Designing a minibinder against a Strongyloidea tyrosine-protein phosphatase domain-containing protein

Target sequence: MTMNDCRLPQNLNKNRYRDVCPYDATRVHLVSSPNGDYINANYVNMEIPSSGIVNRYIACQGPLAHTSADHWLMVWEQLCTHIVMLTTTIERGRAKCHQYWPRLHESHEYGRLLVTCIRDRETPNCSYREFAVKDRTVRY

Starting binder: MEKVKLLQSKNPKGAPNILVSLDGKVSKEELRKEAKKIYEQIKEISDLKDMTEEEFVEAMEKAFE

Co-folded model of the target and the binder:
């Protein structure tokens, strides 16, 4: 299994860490990104259950500021319903992951997508947020 | 217009983010089994050794509650 695509010159700045790469065989391919098809993300648990119902899971790096639009595009293109964020945006005074979502009741444009935070709930152990995602290039 | 739920863990240990596309209903028992398989697959990434299997499985479960 190879990891050559992550090291291509056009993709180098899309990786948070030089040594954390997706396998070429399982990486997610963006379809409509103006930045090419690469994102540091790969499919996991690709087994087909006996029921015929298949949940798709993607493991991905925490987005960088300049890859946030591609991250939301991946969410959109892959029909993702949930993001389980296991990294913090800041650790020990250093950025670990860019804050790539709008605040409650705010909207932000991420490429062709408009993302609005419609719900925000805090607990001691986690934050829950809900977003409405719209393709702003579709008029009707 | 699509809706996406984000659960952000406040656990200071790090792991890759997990995106989920649901094709149908999943039982709690099935979700825990899948989460354990996912944990084993991503454990090969060195930054995952800080998060335990149960912490990971619990975060996955909470995202669907």

All structures here are computed, so every effect on binding is a prediction rather than a measurement.

Q: The binder's F64, in its second helix, rests against target H82. What's the predicted binding verdict on F to M at position 64?

A: Indifferent: no real change, and the starting design remains the running best. Methionine still reaches H82, which suggests that this contact does not need an aromatic ring.

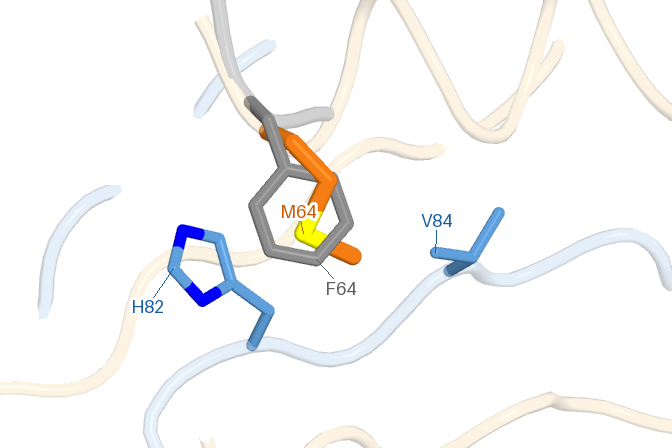
F to M at position 64 beside target H82 and V84, with the old side chain gray, the new one orange and target residues blue. These views use one predicted model apiece and draw its polar contacts as dashes; a bond that most other predictions lack is treated as absent in the text.

Q: In the binder's first strand, K5 pairs by backbone with target T81 and I83, while L6 lies against target I83, Y100 and F131. In its first helix, E34 and I38 both touch target Y57. What would you expect from K to L at position 5, L to K at 6, E to R at 34 and I to L at 38?

A: Expect much weaker binding, with no reliable modelled placement. Putting a charged lysine into the hydrophobic site of L6 is a plausible cause, though four simultaneous substitutions leave that open.

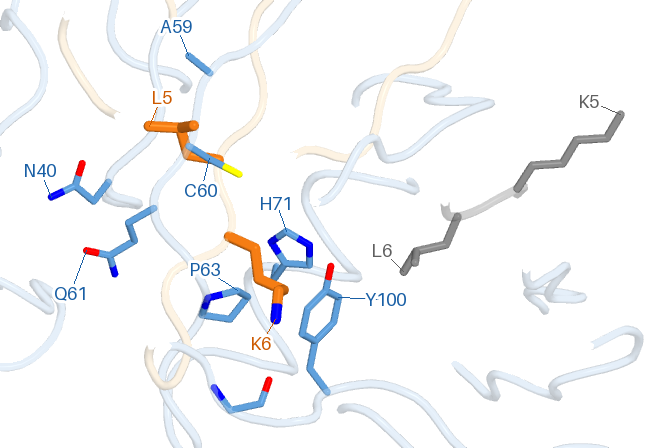
L to K at position 6 and K to L at 5, laid onto the earlier pose, with target residues including C60, H71 and Y100.

Q: Binder V4 nestles against target V75 and I83. Binder S9 and, faintly, G14 touch target L86, and binder A63 touches target V84. Would V to W at position 4, S to L at 9, G to M at 14 and A to N at 63 strengthen the predicted grip?

A: No, it weakens sharply, and the binder finds no dependable pose. Tryptophan may be too bulky for the valine's space, but any of the four could contribute.

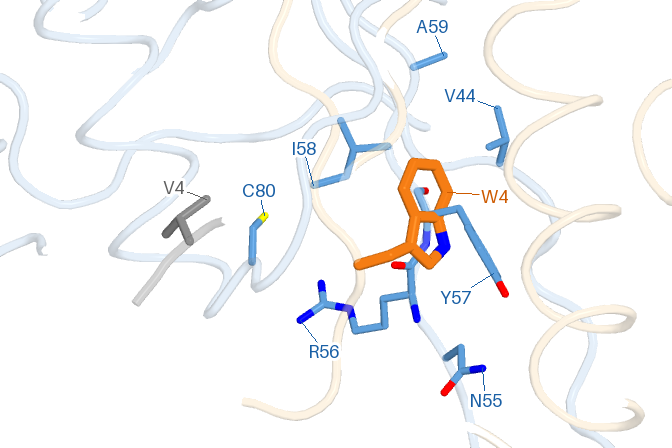
V to W at position 4, laid onto the earlier pose, with target residues including Y57, I58 and C80.

Q: Binder Q8, in the first strand, touches target M85 and W101, pairs with the S127 backbone and hydrogen-bonds to R129. Is the binder predicted to improve with Q to L at position 8?

A: It appears not; binding worsens greatly, and the pose becomes uncertain. Leucine is similar in size but has no side-chain hydrogen-bonding groups, so the glutamine's polar tip probably matters.

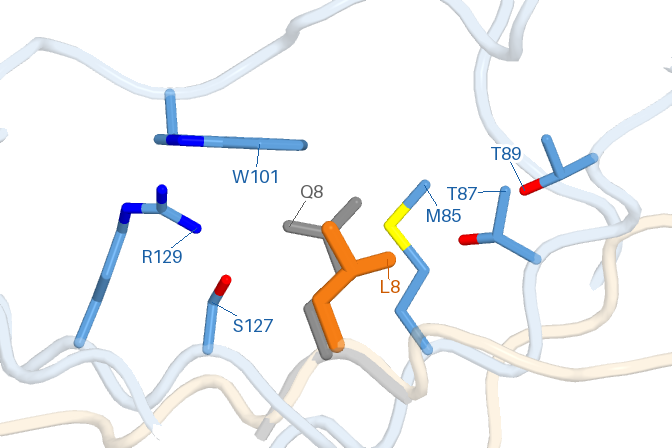
Q to L at position 8, with target M85, W101, S127 and R129.

Q: Binder V20, in the second strand, leans on target Y57 and bonds through its backbone to T81 and H82. What's the modelled verdict on V to N at position 20?

A: Unfavorable: much weaker binding. Asparagine keeps those contacts, although binder M60 loses touch with target Y57. The contacts explain little of the drop; valine's hydrophobic surface and preference for strands may be what is missed.

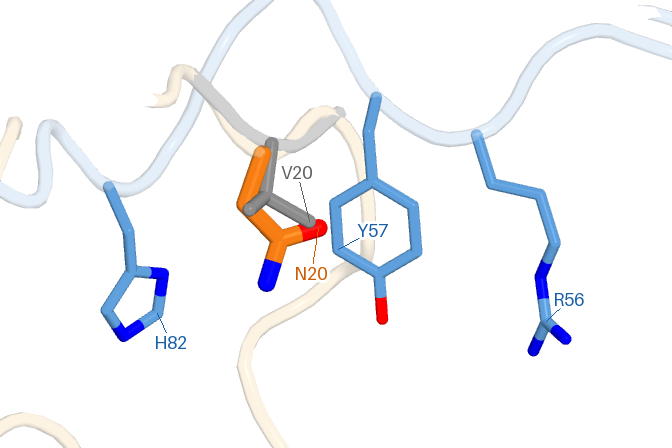
V to N at position 20, with target R56, Y57 and H82.

Q: Binder E2 touches target W76, binder S9 touches L86 and binder D23 contacts V54 and N55. The binder's L19 pairs with target I58 and sits among M74, C80 and I83. What would you expect from E to R at position 2, S to R at 9, L to Y at 19 and D to M at 23?

A: Expect far weaker binding. Both arginines keep the old contacts, but Y19 loses the backbone pairing and hydrophobic seat, and M23 only grazes target N55. An oversized ring at 19 is a likely culprit, though it is not tested alone.

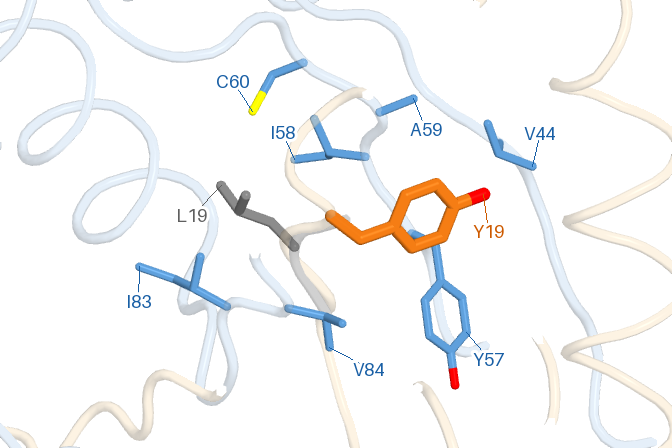
L to Y at position 19, with target residues including I58, A59 and I83.

Q: Binder L22, in the loop after the second strand, only brushes target N55, T81 and H82. Would L to T at position 22 strengthen the computed grip?

A: Yes, it strengthens binding, and this design becomes the running best. T22 hydrogen-bonds to target N55 and, through its backbone, to T81, while binder L19 gains contact with target I58 and C60. A small polar residue seems to suit these polar neighbors and may secure the strand's end.

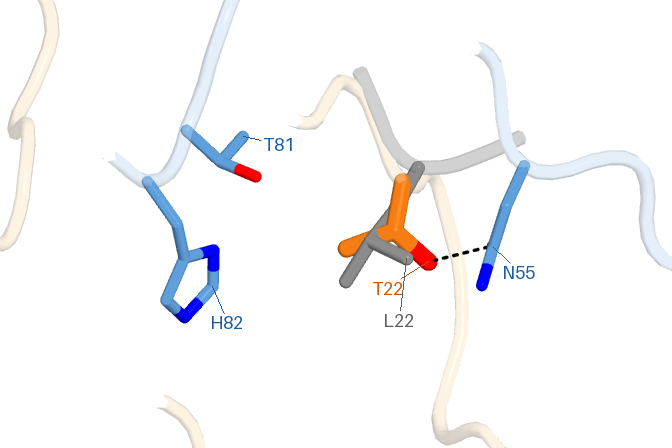
L to T at position 22, with target N55, T81 and H82.

Q: Binder A15, in the loop between the strands, rests on target L86. Is the running best predicted to improve with A to H at position 15?

A: It appears not; binding worsens. Histidine leaves L86 and makes only glancing contacts, including target T87 and K96. Binder N17 also trades its hydrogen bond to the target's L86 backbone for one to Y100. The larger ring probably fits this turn poorly.

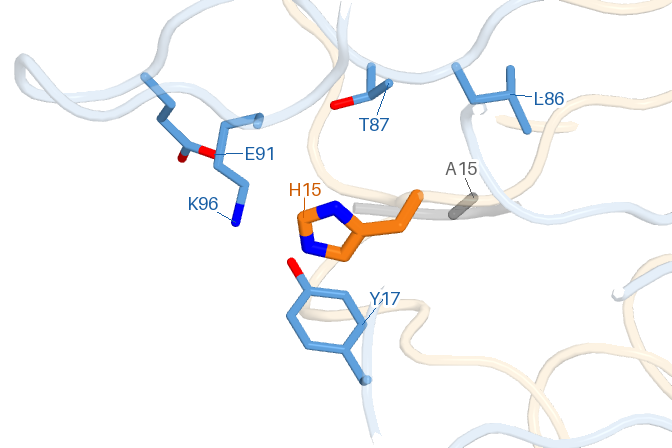
A to H at position 15, with target Y17, L86, T87, E91 and K96.

Q: The binder's neighboring P16 lightly touches target A59, C60 and L86. What's the predicted verdict on P to I at position 16?

A: Indifferent: no real change, so the proline stays. I16 settles against target A59 and L86 and forms backbone hydrogen bonds with L86 and T87. However, binder A15 and N17 lose their L86 contacts, so gains and losses may cancel.

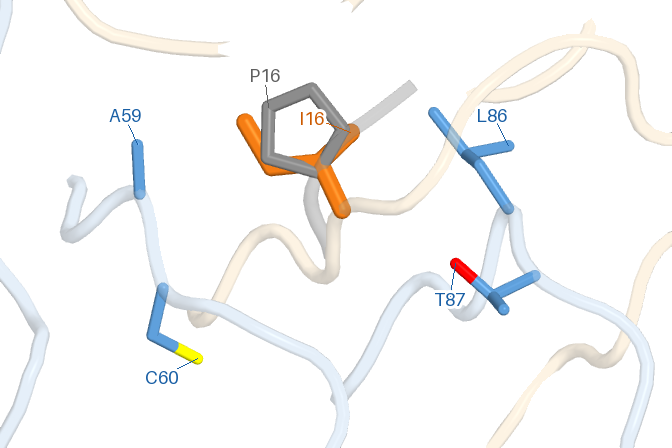
P to I at position 16, with target A59, C60, L86 and T87.

Q: Binder K3, in the first strand, touches target I118. Binder loop residues G24 and V26 respectively skim target I53 and contact N55, and binder E34 hydrogen-bonds to target Y57. What would you expect from K to P at position 3, G to I at 24, V to T at 26 and E to K at 34?

A: Expect much weaker binding, with no trustworthy pose. Proline lacks a backbone NH and may distort the strand, and lysine cannot accept a hydrogen bond as glutamate does. Neither effect is isolated.

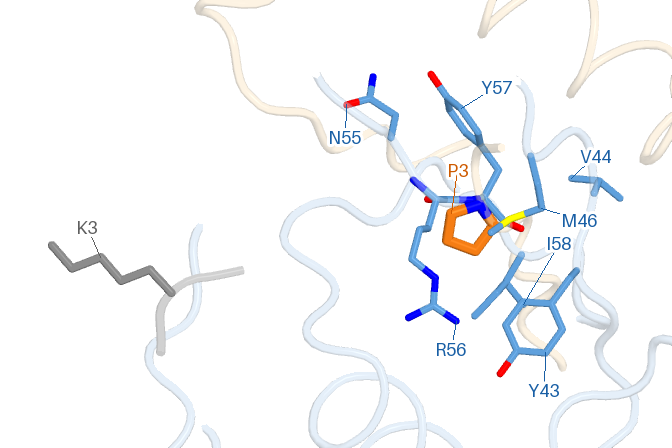
K to P at position 3, laid onto the earlier pose, with target residues including V44, R56 and Y57.

Q: Binder E2 touches target W76, binder S9 pairs with the M85 backbone and binder P12 touches T87 and T88. The binder's N17 contacts target C60, M85 and L86. Would E to L at position 2, S to D at 9, P to S at 12 and N to H at 17 strengthen the modelled grip?

A: Yes, it strengthens binding, and all four enter the running best. L2 spreads across target V75, W76 and L79, D9 keeps the backbone pairing, and S12 hydrogen-bonds to the target's L86 backbone. H17 fits against target C60, P63, M85 and Y100 and hydrogen-bonds to that tyrosine. Fuller hydrophobic coverage and new polar contacts probably help, but no single substitution can be credited.

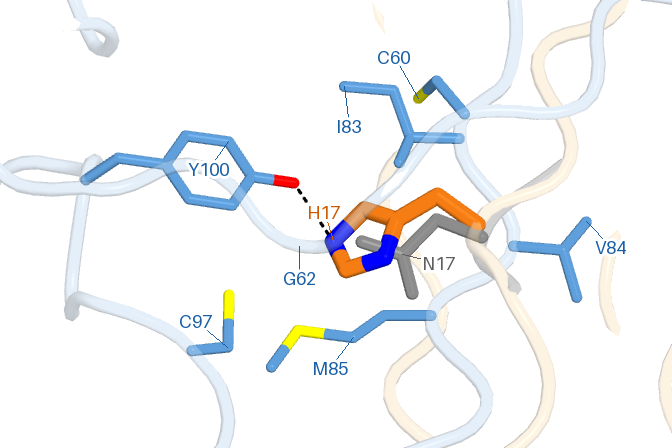
N to H at position 17, with target residues including C60, M85 and Y100.

Q: Binder V4 sits against target V75 and I83, and binder S21 bonds to the backbones of target R56 and L79. In the binder's second helix, A59 grazes target V84 and L86, and F64 touches target H82. Is predicted binding improved by V to S at position 4, S to E at 21, A to R at 59 and F to Y at 64?

A: It appears not; binding worsens greatly. S4 exchanges its hydrophobic contacts for a hydrogen bond to target C80, and E21 gives up both bonds for one to H82. R59 reaches target L86, and Y64 keeps H82. The losses along the strands are the likeliest cause, though untested separately.

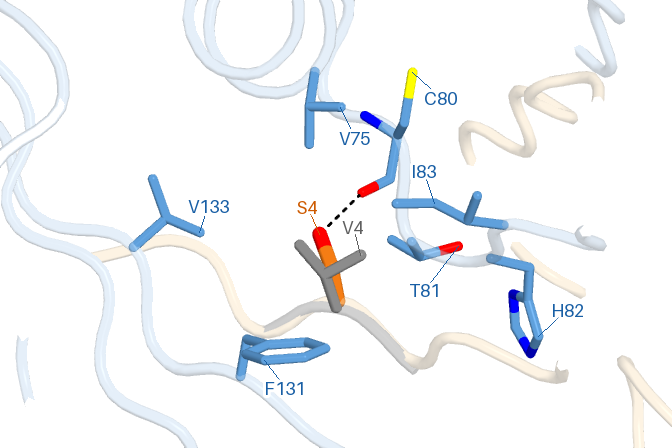
V to S at position 4, with target residues including V75, C80, I83 and F131.

Q: Binder I45, in the first helix, has only slight contact with target Y23 and N42. What's the computed verdict on I to M at position 45?

A: Indifferent: no real change, and isoleucine stays. Methionine merely brushes N42, so this position probably contributes little to the interface.

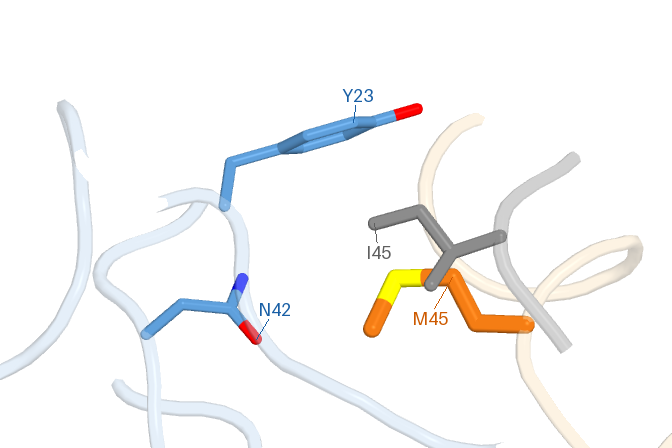
I to M at position 45, with target Y23 and N42.

Q: Binder L7, in the first strand, pairs by backbone with target I83 and M85 and lies against C126 and Y128. What would you expect from L to F at position 7?

A: Expect roughly unchanged binding, so leucine stays. Phenylalanine keeps the same partners, suggesting that the site has room for a ring but gains little from it.

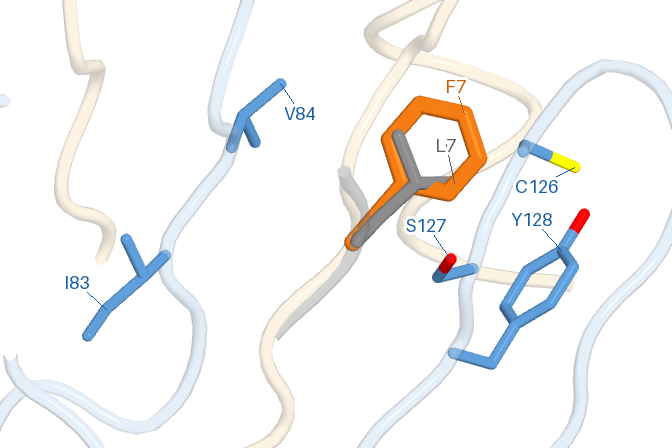
L to F at position 7, with target residues including I83, C126 and Y128.

Q: Binder A63, in the second helix, just reaches target H82 and V84. Would A to N at position 63, this time alone, strengthen the predicted grip?

A: No, it weakens the grip severely. Asparagine presses closer to both residues, but binder V20 loses contact with target N55 and binder T22 loses its bond to T81. The larger, polar side chain may crowd the site or unsettle the helix, and it could have contributed to the third round's result too.

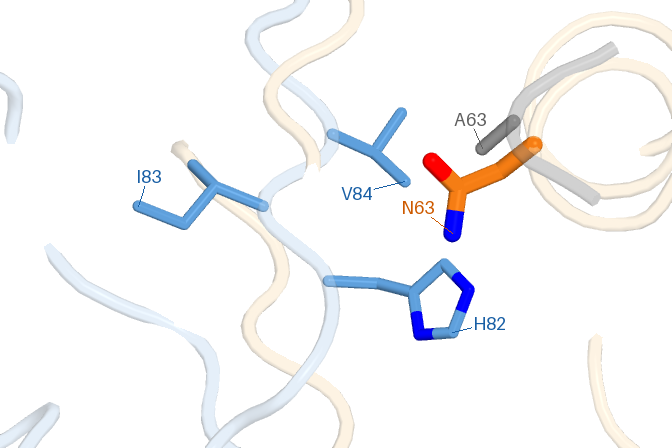
A to N at position 63, with target H82, I83 and V84.

Q: Binder M1 touches target A132, and binder V20 lies against target N55, Y57 and H82. The binder's T22 bonds to target N55 and T81, while its D23 has no lasting contact. Is predicted binding improved by M to E at position 1, V to Y at 20, T to L at 22 and D to N at 23?

A: It appears not; binding worsens greatly. E1 adds target K134 and N23 stays free, but Y20 shifts from target N55 toward V84 and L22 loses both hydrogen bonds. Binder S21 and E34 also lose their bonds to target R56 and Y57. Undoing the helpful threonine probably costs something, and tyrosine's bulk may add to it.

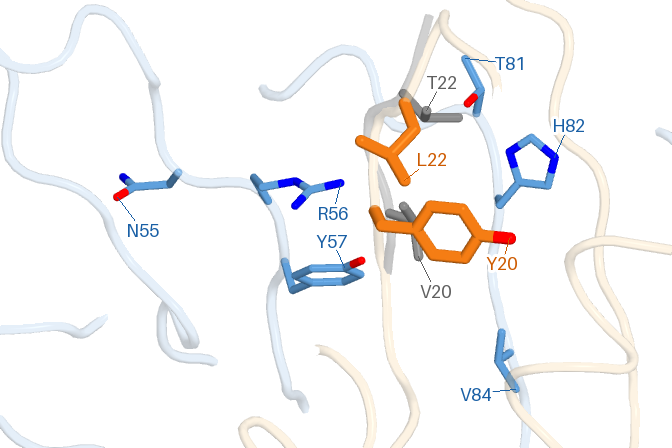
V to Y at position 20 and T to L at 22, with target residues including N55, Y57, T81 and H82.

The best design overall comes from the eleventh round and carries L2, D9, S12, H17 and T22. It is predicted to bind far better than the starting design, with a confidently modelled interface.

Final binder: MLKVKLLQDKNSKGAPHILVSTDGKVSKEELRKEAKKIYEQIKEISDLKDMTEEEFVEAMEKAFE

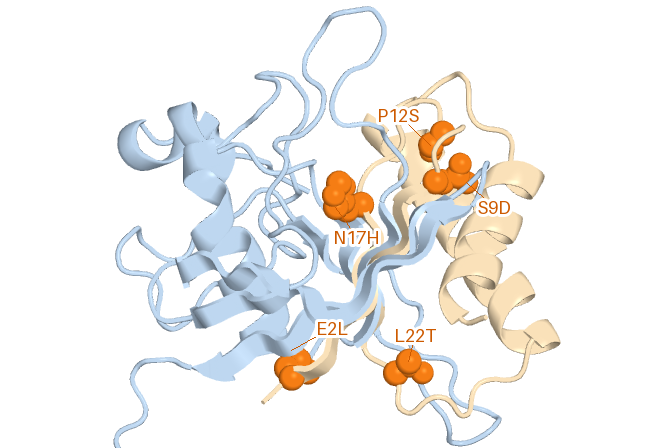
The final complex, with the target pale blue, the binder pale orange and side chains that differ from the start shown as orange spheres.

The predictions favor a binder whose two strands, positions 2 to 9 and 17 to 21, pair by backbone with the target's strands around R56 to C60, T81 to M85 and S127 to V133. Along them, the favored design has medium-sized hydrophobic side chains at 2, 4, 6, 19 and 20, covering target residues such as V75, I83, F131 and Y57. It places polar groups where partners await: binder Q8 by target R129, T22 by N55 and, with support only from a combined round, H17 by Y100.

The predictions also favor alanine at binder positions 15 and 63, while 7, 16, 45 and 64 each tolerate another hydrophobic residue. The clearest things to avoid are leucine at 8 or 22, histidine at 15, and asparagine at 20 or 63. Combined rounds warn, less firmly, against proline within the first strand, charge at 6 and large rings at 4, 19 or 20.